The starting design is a 73-residue helical minibinder against a HIT family protein from Gammaproteobacteria. Its first two helices lie against a surface made mostly of loops.

Target sequence: MSEFELDSRLATDSVLVAEGPLSQVRLMNDERYPWLILVPRLSGVTEWIDLDGEQQDKLRTELNRACKALKGTDGVEKINIGSLGNIVRQLHFHVIGRHVGDPAWPGPVWGQGQAHRFDPEVLAERVALWKERLGYSPQP

Starting binder sequence: MTKERWLAILRRAARNIRRYLPPDDFAEQFRKNYDYLYENYREELTEEELREIRAEYERILRELREEARRARQ

Predicted structure:
């Protein structure tokens, strides 16, 4: 079994925000949506059902925390959760804040338009913001 | 839902569309937002309010179509 290695496309398209008990929590570099992904740090895992019960419990906790962080954000009216994996087969879950009038509303985000990357300074500020909101950081 | 909130949402949608979508998709995406709002909120507004909202929707839609046309040149 090789060690965990983040898929290069996920590494290119997102930035590490925090480490949960099982997963990297990453921010998609796309300013169109508040968009987190959770990537379990497990080699060879492609499906939810590949996780054992303890692993699923950890991921559930991480998903709940991401959802709560997003739902508490001004301007977020709905959350979409999904795991596709047709292109990037490494297991990862999307957690996306949505609102009426966002670029794909009311449709799903996947396959709609193109990513709009943050300016680097804004990206750094957004990473710090999400790290704080997720609560894996030291207490302020 | 109020008329003012509906109009604010339409204007927000237009800003997002202009900023993030390819021009060929402007009109379709704007219609999707209008249709969603109409289907979910039309009964919360008077006929006069709905008419005013429709008029603003159509005005913005014309602007988006013209912007898309110019972007192809």
């Amino acid at each position: 079994m090789s060690e965990f290695e983040l898929d290069s496309r996920l590494a290119t398209d997102s930035v590490l925000v925090a480490e949960g008990p099982l997963s990297q929590v990453r921010l998609m570099n796309d300013e169109r949506y508040p968009w987190l992904i959770l990537v379990p740090r497990l080699s060879g895992v492609t499906e939810w059902i590949d996780l054992d019960g303890e692993q699923q419990d950890k991921l559930r906790t991480e998903l709940n925390r991401a959802c709560k962080a997003l739902k508490g954000t001004d301007g977020v009216e709905k959350i979409n959760i999904g795991s596709l994996g047709n292109i990037v087969r490494q297991l990862h879950f999307h957690v996306i804040g949505r609102h009426v009038g966002d670029p794909a509303w009311p449709g799903p985000v996947w396959g709609q338009g193109q990513a709009h990357r943050f300016d680097p300074e804004v990206l750094a500020e957004r990473v710090a913001l999400w790290k704080e909101r997720l609560g894996y950081s030291p207490q302020p | 839902m109020t008329k003012e909130r509906w109009l604010a949402i339409l204007r927000r949608a237009a800003r997002n569309i202009r900023r993030y979508l390819p021009p060929d998709d402007f009109a379709e995406q704007f219609r999707k937002n209008y249709d969603y709002l109409y289907e979910n909120y039309r009964e919360e507004l008077t006929e006069e309010e709905l008419r005013e909202i429709r008029a603003e929707y159509e005005r913005i839609l014309r602007e988006l179509r013209e912007e898309a046309r110019r972007a192809r040149q």

All structures and outcomes here are computed, not measured: each ranking reflects how a structure predictor rates that mutant's interface.

The site centres on the target loop from His99 to Pro106. Binder helix 1 meets it with Ile9, Arg12, Ala13, Asn16 and Tyr20, the following loop adds Leu21, and helix 2 supplies Gln29, Asn33, Tyr36 and Leu37. Salt bridges join binder Arg12 to target Glu77 and binder Arg19 to target Glu31. Each mutant is built on the current lead, initially this design, and compared with it.

## Mutant 1

Ile9Val + Gln29Met ranks lower. The shorter Val9 still rests on target Val100. Methionine lacks glutamine's amide, and binder position 29 loses its hydrogen bond to the target's Trp105 backbone and its contact with Pro103. Binder Asn33 picks up that backbone, but apparently does not compensate.

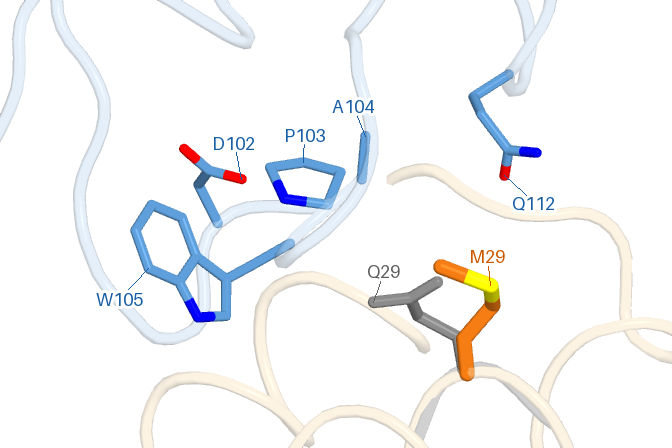
Gln29Met beside target Pro103, Ala104 and Trp105, with the old side chain gray, the new one orange and target residues blue. Throughout, dashed lines are the polar contacts of just the one model drawn; only those that persist from model to model count as bonds in the text.

## Mutant 2

Ile9Met + Tyr20Pro ranks far lower, and the binder cannot be placed reliably. In the lead, Tyr20 hydrogen-bonds to target Glu31 and nestles against the target's Arg32, Pro103 and His116. Proline cannot fill that space and tends to distort helices, a plausible cause, although Met9 may contribute.

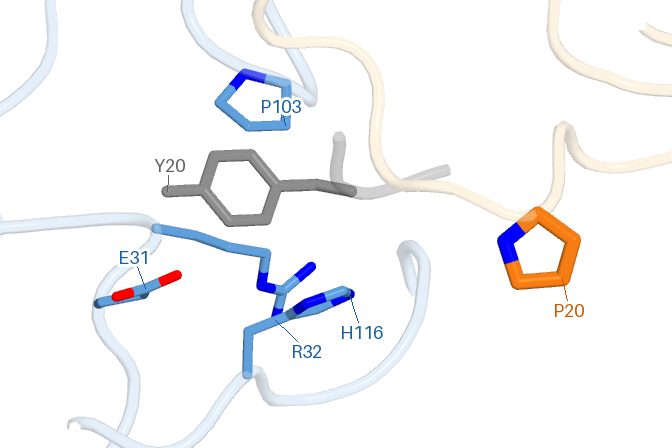
Tyr20Pro, overlaid on the lead's pose, among target Glu31, Arg32, Pro103 and His116.

## Mutant 3

With Arg5Tyr + Leu21Phe, the design ranks much lower. Binder Tyr5 gains a hydrogen bond to target Glu77, and binder Phe21 reaches beyond target Pro103 to Gln112 and Gly113. However, binder Arg12 loses its salt bridge and binder Ala13 leaves target Gly101. The new contacts may displace more useful ones.

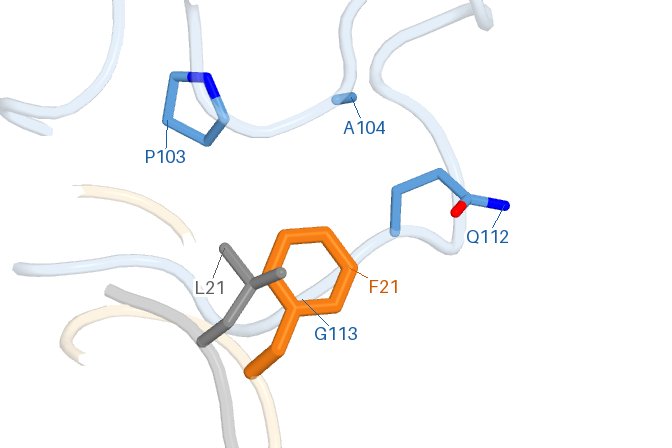
Leu21Phe near target Pro103, Gln112 and Gly113.

## Mutant 4

Leu21Ser + Phe26Ala + Gln29His ranks below the current lead. The binder's small Ser21 only grazes target Pro103, while its His29 hydrogen-bonds to target Gln112 instead of the Trp105 backbone. Binder position 26 has no stable target contact before or after, so any effect there is probably indirect.

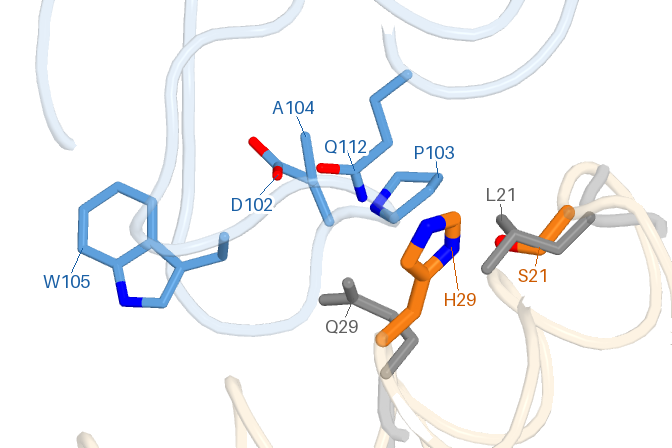
Gln29His and Leu21Ser with target Pro103, Trp105 and Gln112.

## Mutant 5

Ala13Leu + Arg19Ile + Gln29Glu ranks far lower and docks differently. Binder position 13 moves from target Gly101 to Trp105, binder Glu29 ends up on target Pro106, and the uncharged Ile19 gives up the salt bridge to target Glu31. Leucine may be too bulky for the close approach alanine allows.

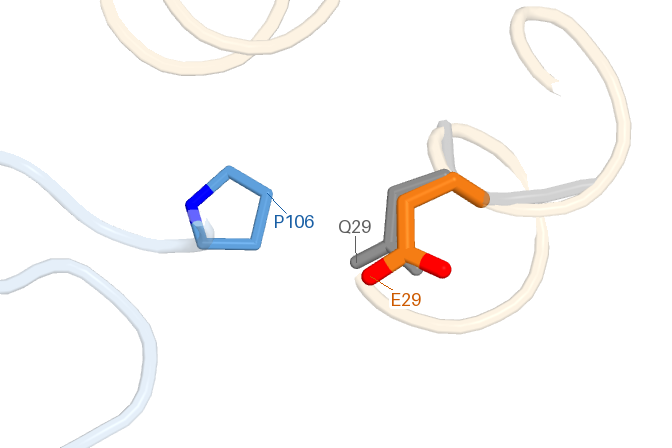
Gln29Glu near target Pro106, with the old binder overlaid on the new pose.

## Mutant 6

A lower rank follows Arg12Met + Leu37Phe. Binder Arg12 pairs with the target's Glu77, lies against its His99 and hydrogen-bonds to its Val100 backbone, whereas neutral methionine merely rests on target Gly101. Binder Phe37 adds contact with target Trp105, but the lost polar interactions probably matter more.

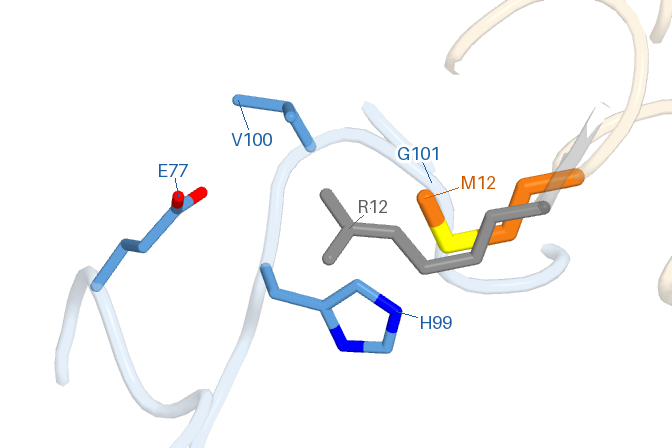
Arg12Met beside target Glu77, His99, Val100 and Gly101.

## Mutant 7

Asn16Tyr + Arg19Leu + Tyr36Val ranks much lower, with no dependable pose. The binder gives up an amide that bonds to the target's Gly101 backbone, a charge that pairs with its Glu31, and a ring that covers its Val100 and Trp105. Their separate costs cannot be told apart.

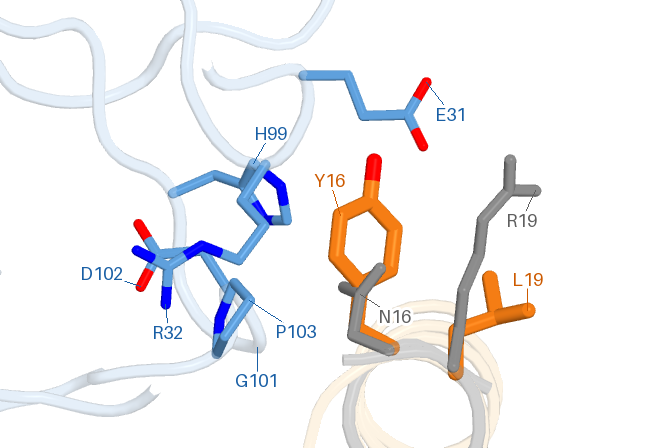
Asn16Tyr and Arg19Leu with target Glu31, Gly101 and Pro103.

## Mutant 8

For Gln29Glu + Leu37Tyr, the rank is far lower and the placement uncertain. Glutamate resembles glutamine in shape, but its charged side chain cannot donate a hydrogen bond, which may spoil the link to target Trp105. Binder Tyr37 could also crowd target Val100, where leucine fits.

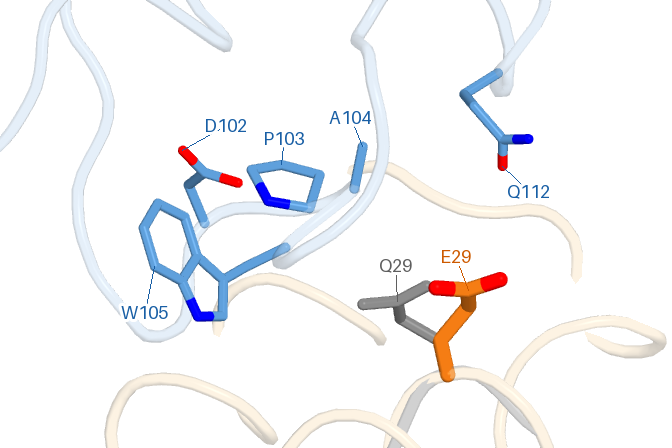
Gln29Glu, superimposed on the lead's pose, near target Pro103, Ala104 and Trp105.

## Mutant 9

Ile9Val + Tyr20Phe + Asn33Glu also ranks far lower, leaving no trustworthy pose. Binder Phe20 keeps the ring but lacks the hydroxyl suited to bonding with target Glu31. Binder Glu33 puts a longer, charged group where an amide meets the target's Gly101 backbone. Either loss could matter.

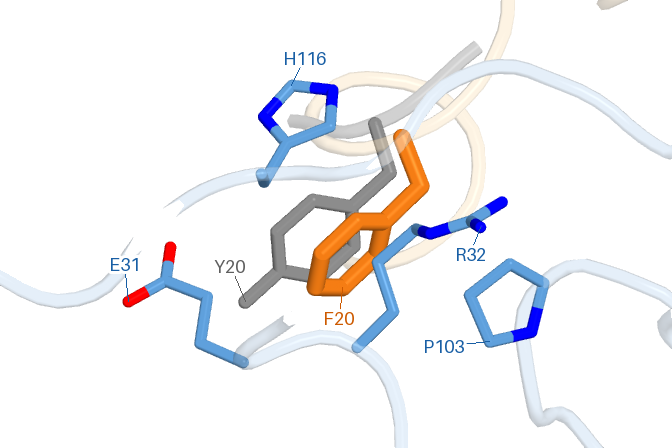
Tyr20Phe, overlaid on the lead's pose, beside target Glu31, Arg32, Pro103 and His116.

## Mutant 10

Ala13Lys + Leu37Asn ranks far below the lead, and its docking is unresolved. Lysine probably needs more room than binder Ala13 has against target Gly101, while polar asparagine is a poor chemical match for target Val100.

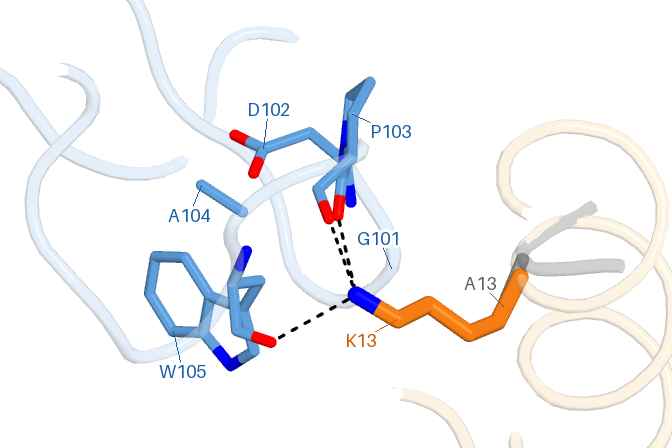
Ala13Lys alongside the target loop from Gly101 to Trp105.

## Mutant 11

Leu21Val + Tyr36Trp ranks higher and becomes the current lead. Binder Val21 preserves the contact with target Pro103. Binder Trp36 keeps the tyrosine's partners, target Val100 and Trp105, and extends to Pro106. Broad aromatic faces pack well against proline rings, so the indole is a likely source of the gain, though neither substitution is tested alone. The backbone of binder Tyr20 loses a hydrogen bond to target His116, which suggests that bond is dispensable.

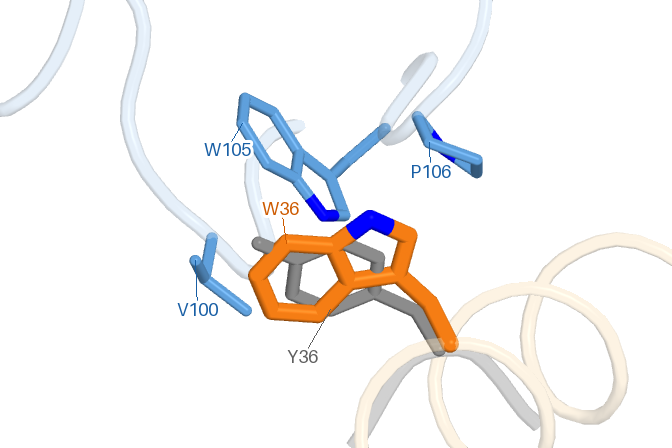
Tyr36Trp against target Val100, Trp105 and Pro106.

## Mutant 12

Against the new lead, Lys32Pro + Asn33Ser ranks far lower. Binder position 32 only brushes target Trp105 and Pro106 either way, but proline may disturb helix 2. The shorter Ser33 loses the hydrogen bond to target Gly101, and binder Gln29 stops packing against target Pro103 and Ala104.

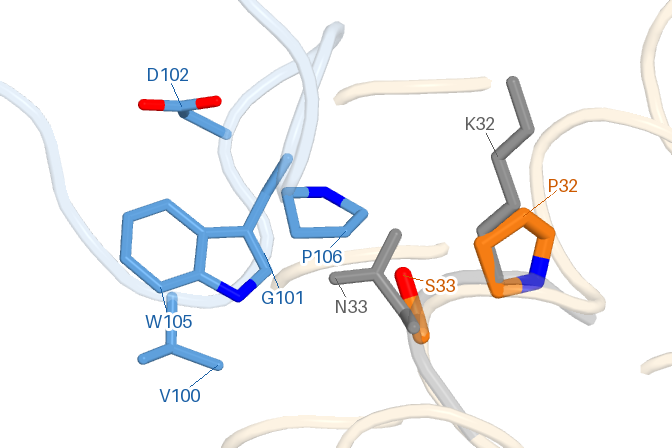
Asn33Ser and Lys32Pro near target Gly101, Trp105 and Pro106.

## Mutant 13

Arg19Leu + Val21Leu + Gln29Val ranks much lower and yields no reliable complex. Leu21 simply restores the binder's starting residue, so suspicion falls on the others: Leu19 cannot form a salt bridge with target Glu31, and Val29 has no amide to offer the target's Trp105 backbone.

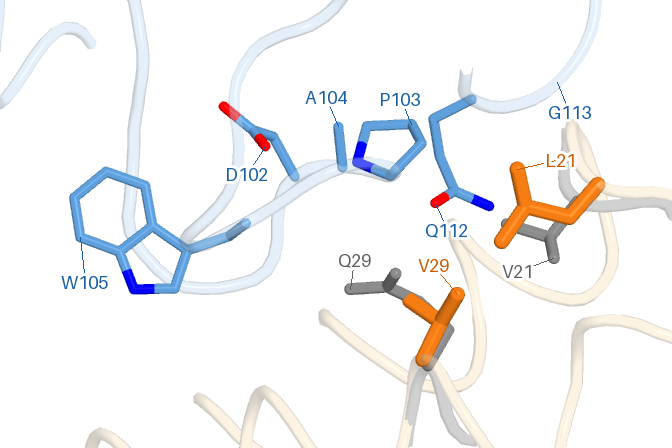
Gln29Val and Val21Leu with target Pro103, Ala104 and Trp105.

## Mutant 14

With Pro22Glu + Leu37Met + Arg65Glu, the design ranks higher, and all three substitutions carry forward. Binder Met37 lies on target Val100 as leucine did, offering a more flexible nonpolar chain. Binder Glu22 makes a new but marginal contact with target Gln114, and position 65, in binder helix 3, still has no lasting target contact. These contacts do not explain the gain.

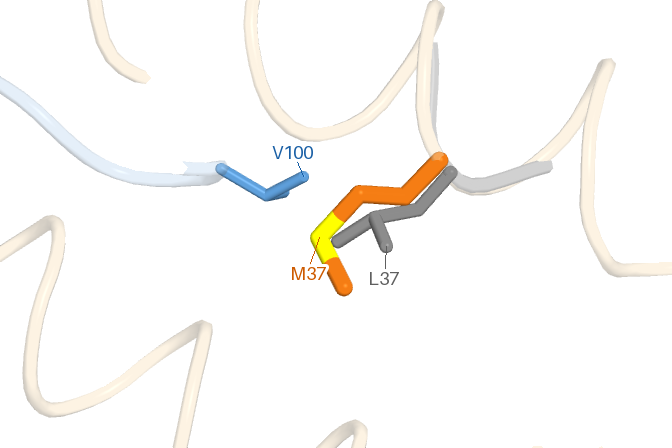
Leu37Met beside target Val100.

## Mutant 15

Ala13Ile + Asn16Tyr + Arg19Lys ranks far lower, with the binder's position in doubt. In the current lead, Arg19 only skims target Glu31 and His116, and lysine keeps its charge. The likelier trouble is added bulk at binder positions 13 and 16, which both face target Gly101, along with the loss of the amide.

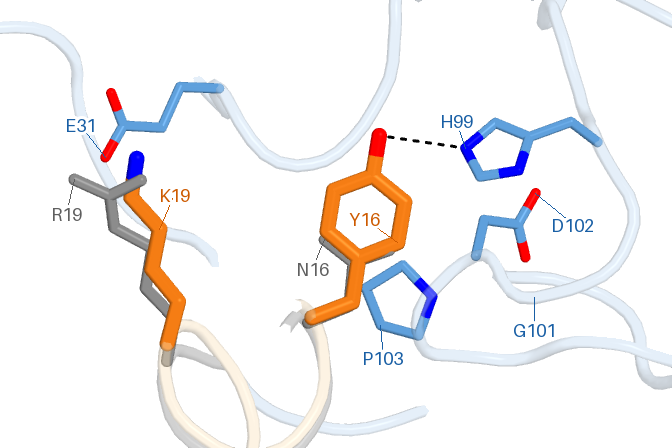
Asn16Tyr and Arg19Lys near target Glu31, Gly101 and Pro103.

## Mutant 16

A much lower rank comes with Arg12Ser + Trp36Met, and no credible pose emerges. Serine has neither the reach nor the charge to pair with target Glu77. Methionine lacks the flat face that spans target Val100, Trp105 and Pro106, so both helices probably lose support.

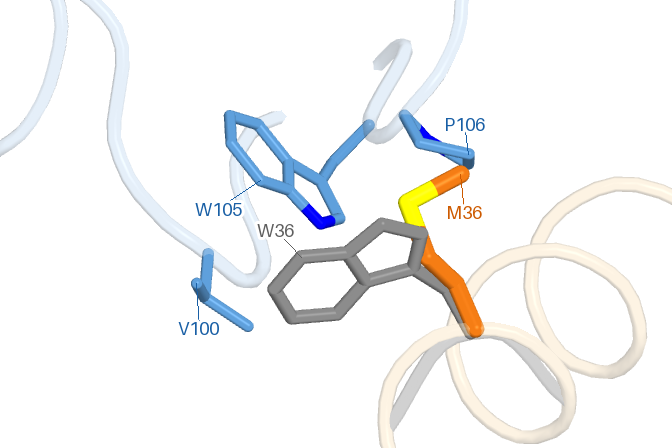
Trp36Met, placed on the lead's pose, with target Val100, Trp105 and Pro106.

## Mutant 17

Tyr20Gly + Gln29Asn + Trp36Arg ranks far lower and cannot be docked with confidence. Glycine removes the ring beside target His116, asparagine shortens the reach toward the target's Trp105 backbone, and arginine brings a charge to a nonpolar patch. Any of these could contribute.

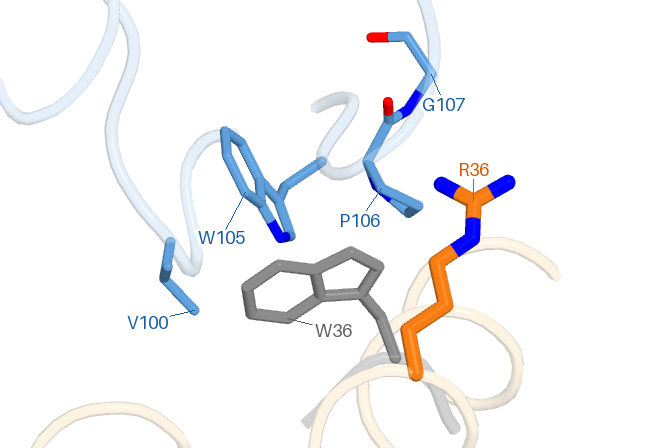
Trp36Arg, overlaid on the lead's pose, near target Val100, Trp105 and Pro106.

## Mutant 18

Arg12His + Asn16Tyr + Trp36Leu ranks far below the current lead, again without a dependable pose. Histidine, shorter and mostly neutral, is an unlikely replacement for arginine at target Glu77. Tyrosine removes the amide directed at target Gly101, and leucine offers less surface than tryptophan.

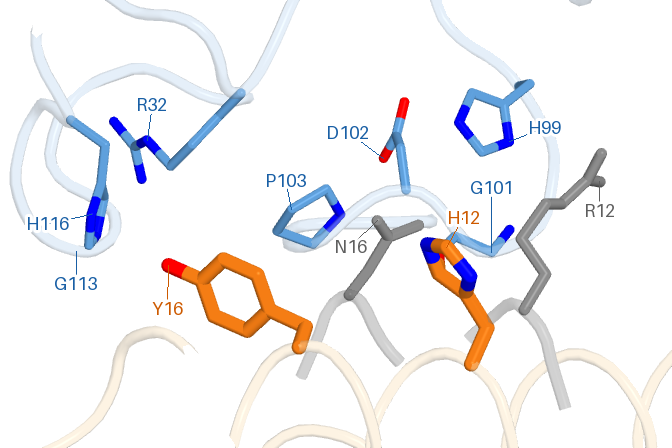
Arg12His and Asn16Tyr beside target His99, Gly101 and Pro103.

## What the target wants

The best design is mutant 14, which ranks far higher than the start and has a confidently predicted interface. It carries Leu21Val + Pro22Glu + Tyr36Trp + Leu37Met + Arg65Glu.

Final binder sequence: MTKERWLAILRRAARNIRRYVEPDDFAEQFRKNYDWMYENYREELTEEELREIRAEYERILRELEEEARRARQ

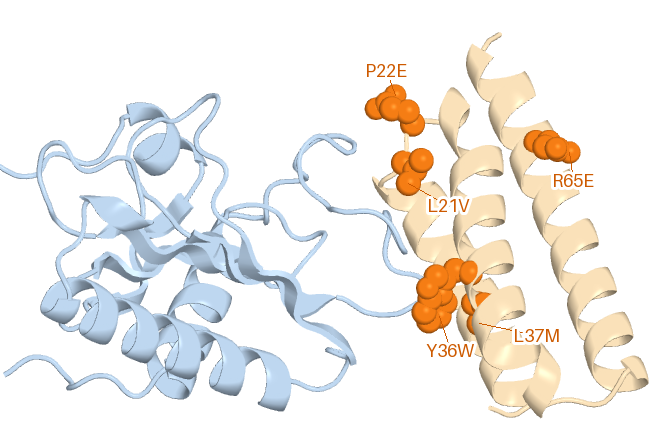
The final complex, with the target pale blue, the binder pale orange and side chains that differ from the start as orange spheres.

The predictions favor a binder that covers the target loop's nonpolar side chains while hydrogen-bonding to its backbone. The covering comes from binder Ile9 and Met37 on target Val100, a modest aliphatic residue at binder position 21 on target Pro103, and a broad aromatic, binder Trp36, across target Val100, Trp105 and Pro106. The backbone bonds come from the binder's neutral amides, Asn16, Gln29 and Asn33, and from its Arg12, which also pairs with target Glu77. Binder Tyr20 combines ring packing with a hydrogen bond to target Glu31, whereas the salt bridge from binder Arg19 is absent from the best design.

Because substitutions always come in groups, the preference at any one position is an inference. With that caution, the predictions favor keeping binder position 13 small, and avoiding proline in the contacting helices, replacement of Arg12 or the three amides, and loss of the aromatic rings at positions 20 and 36.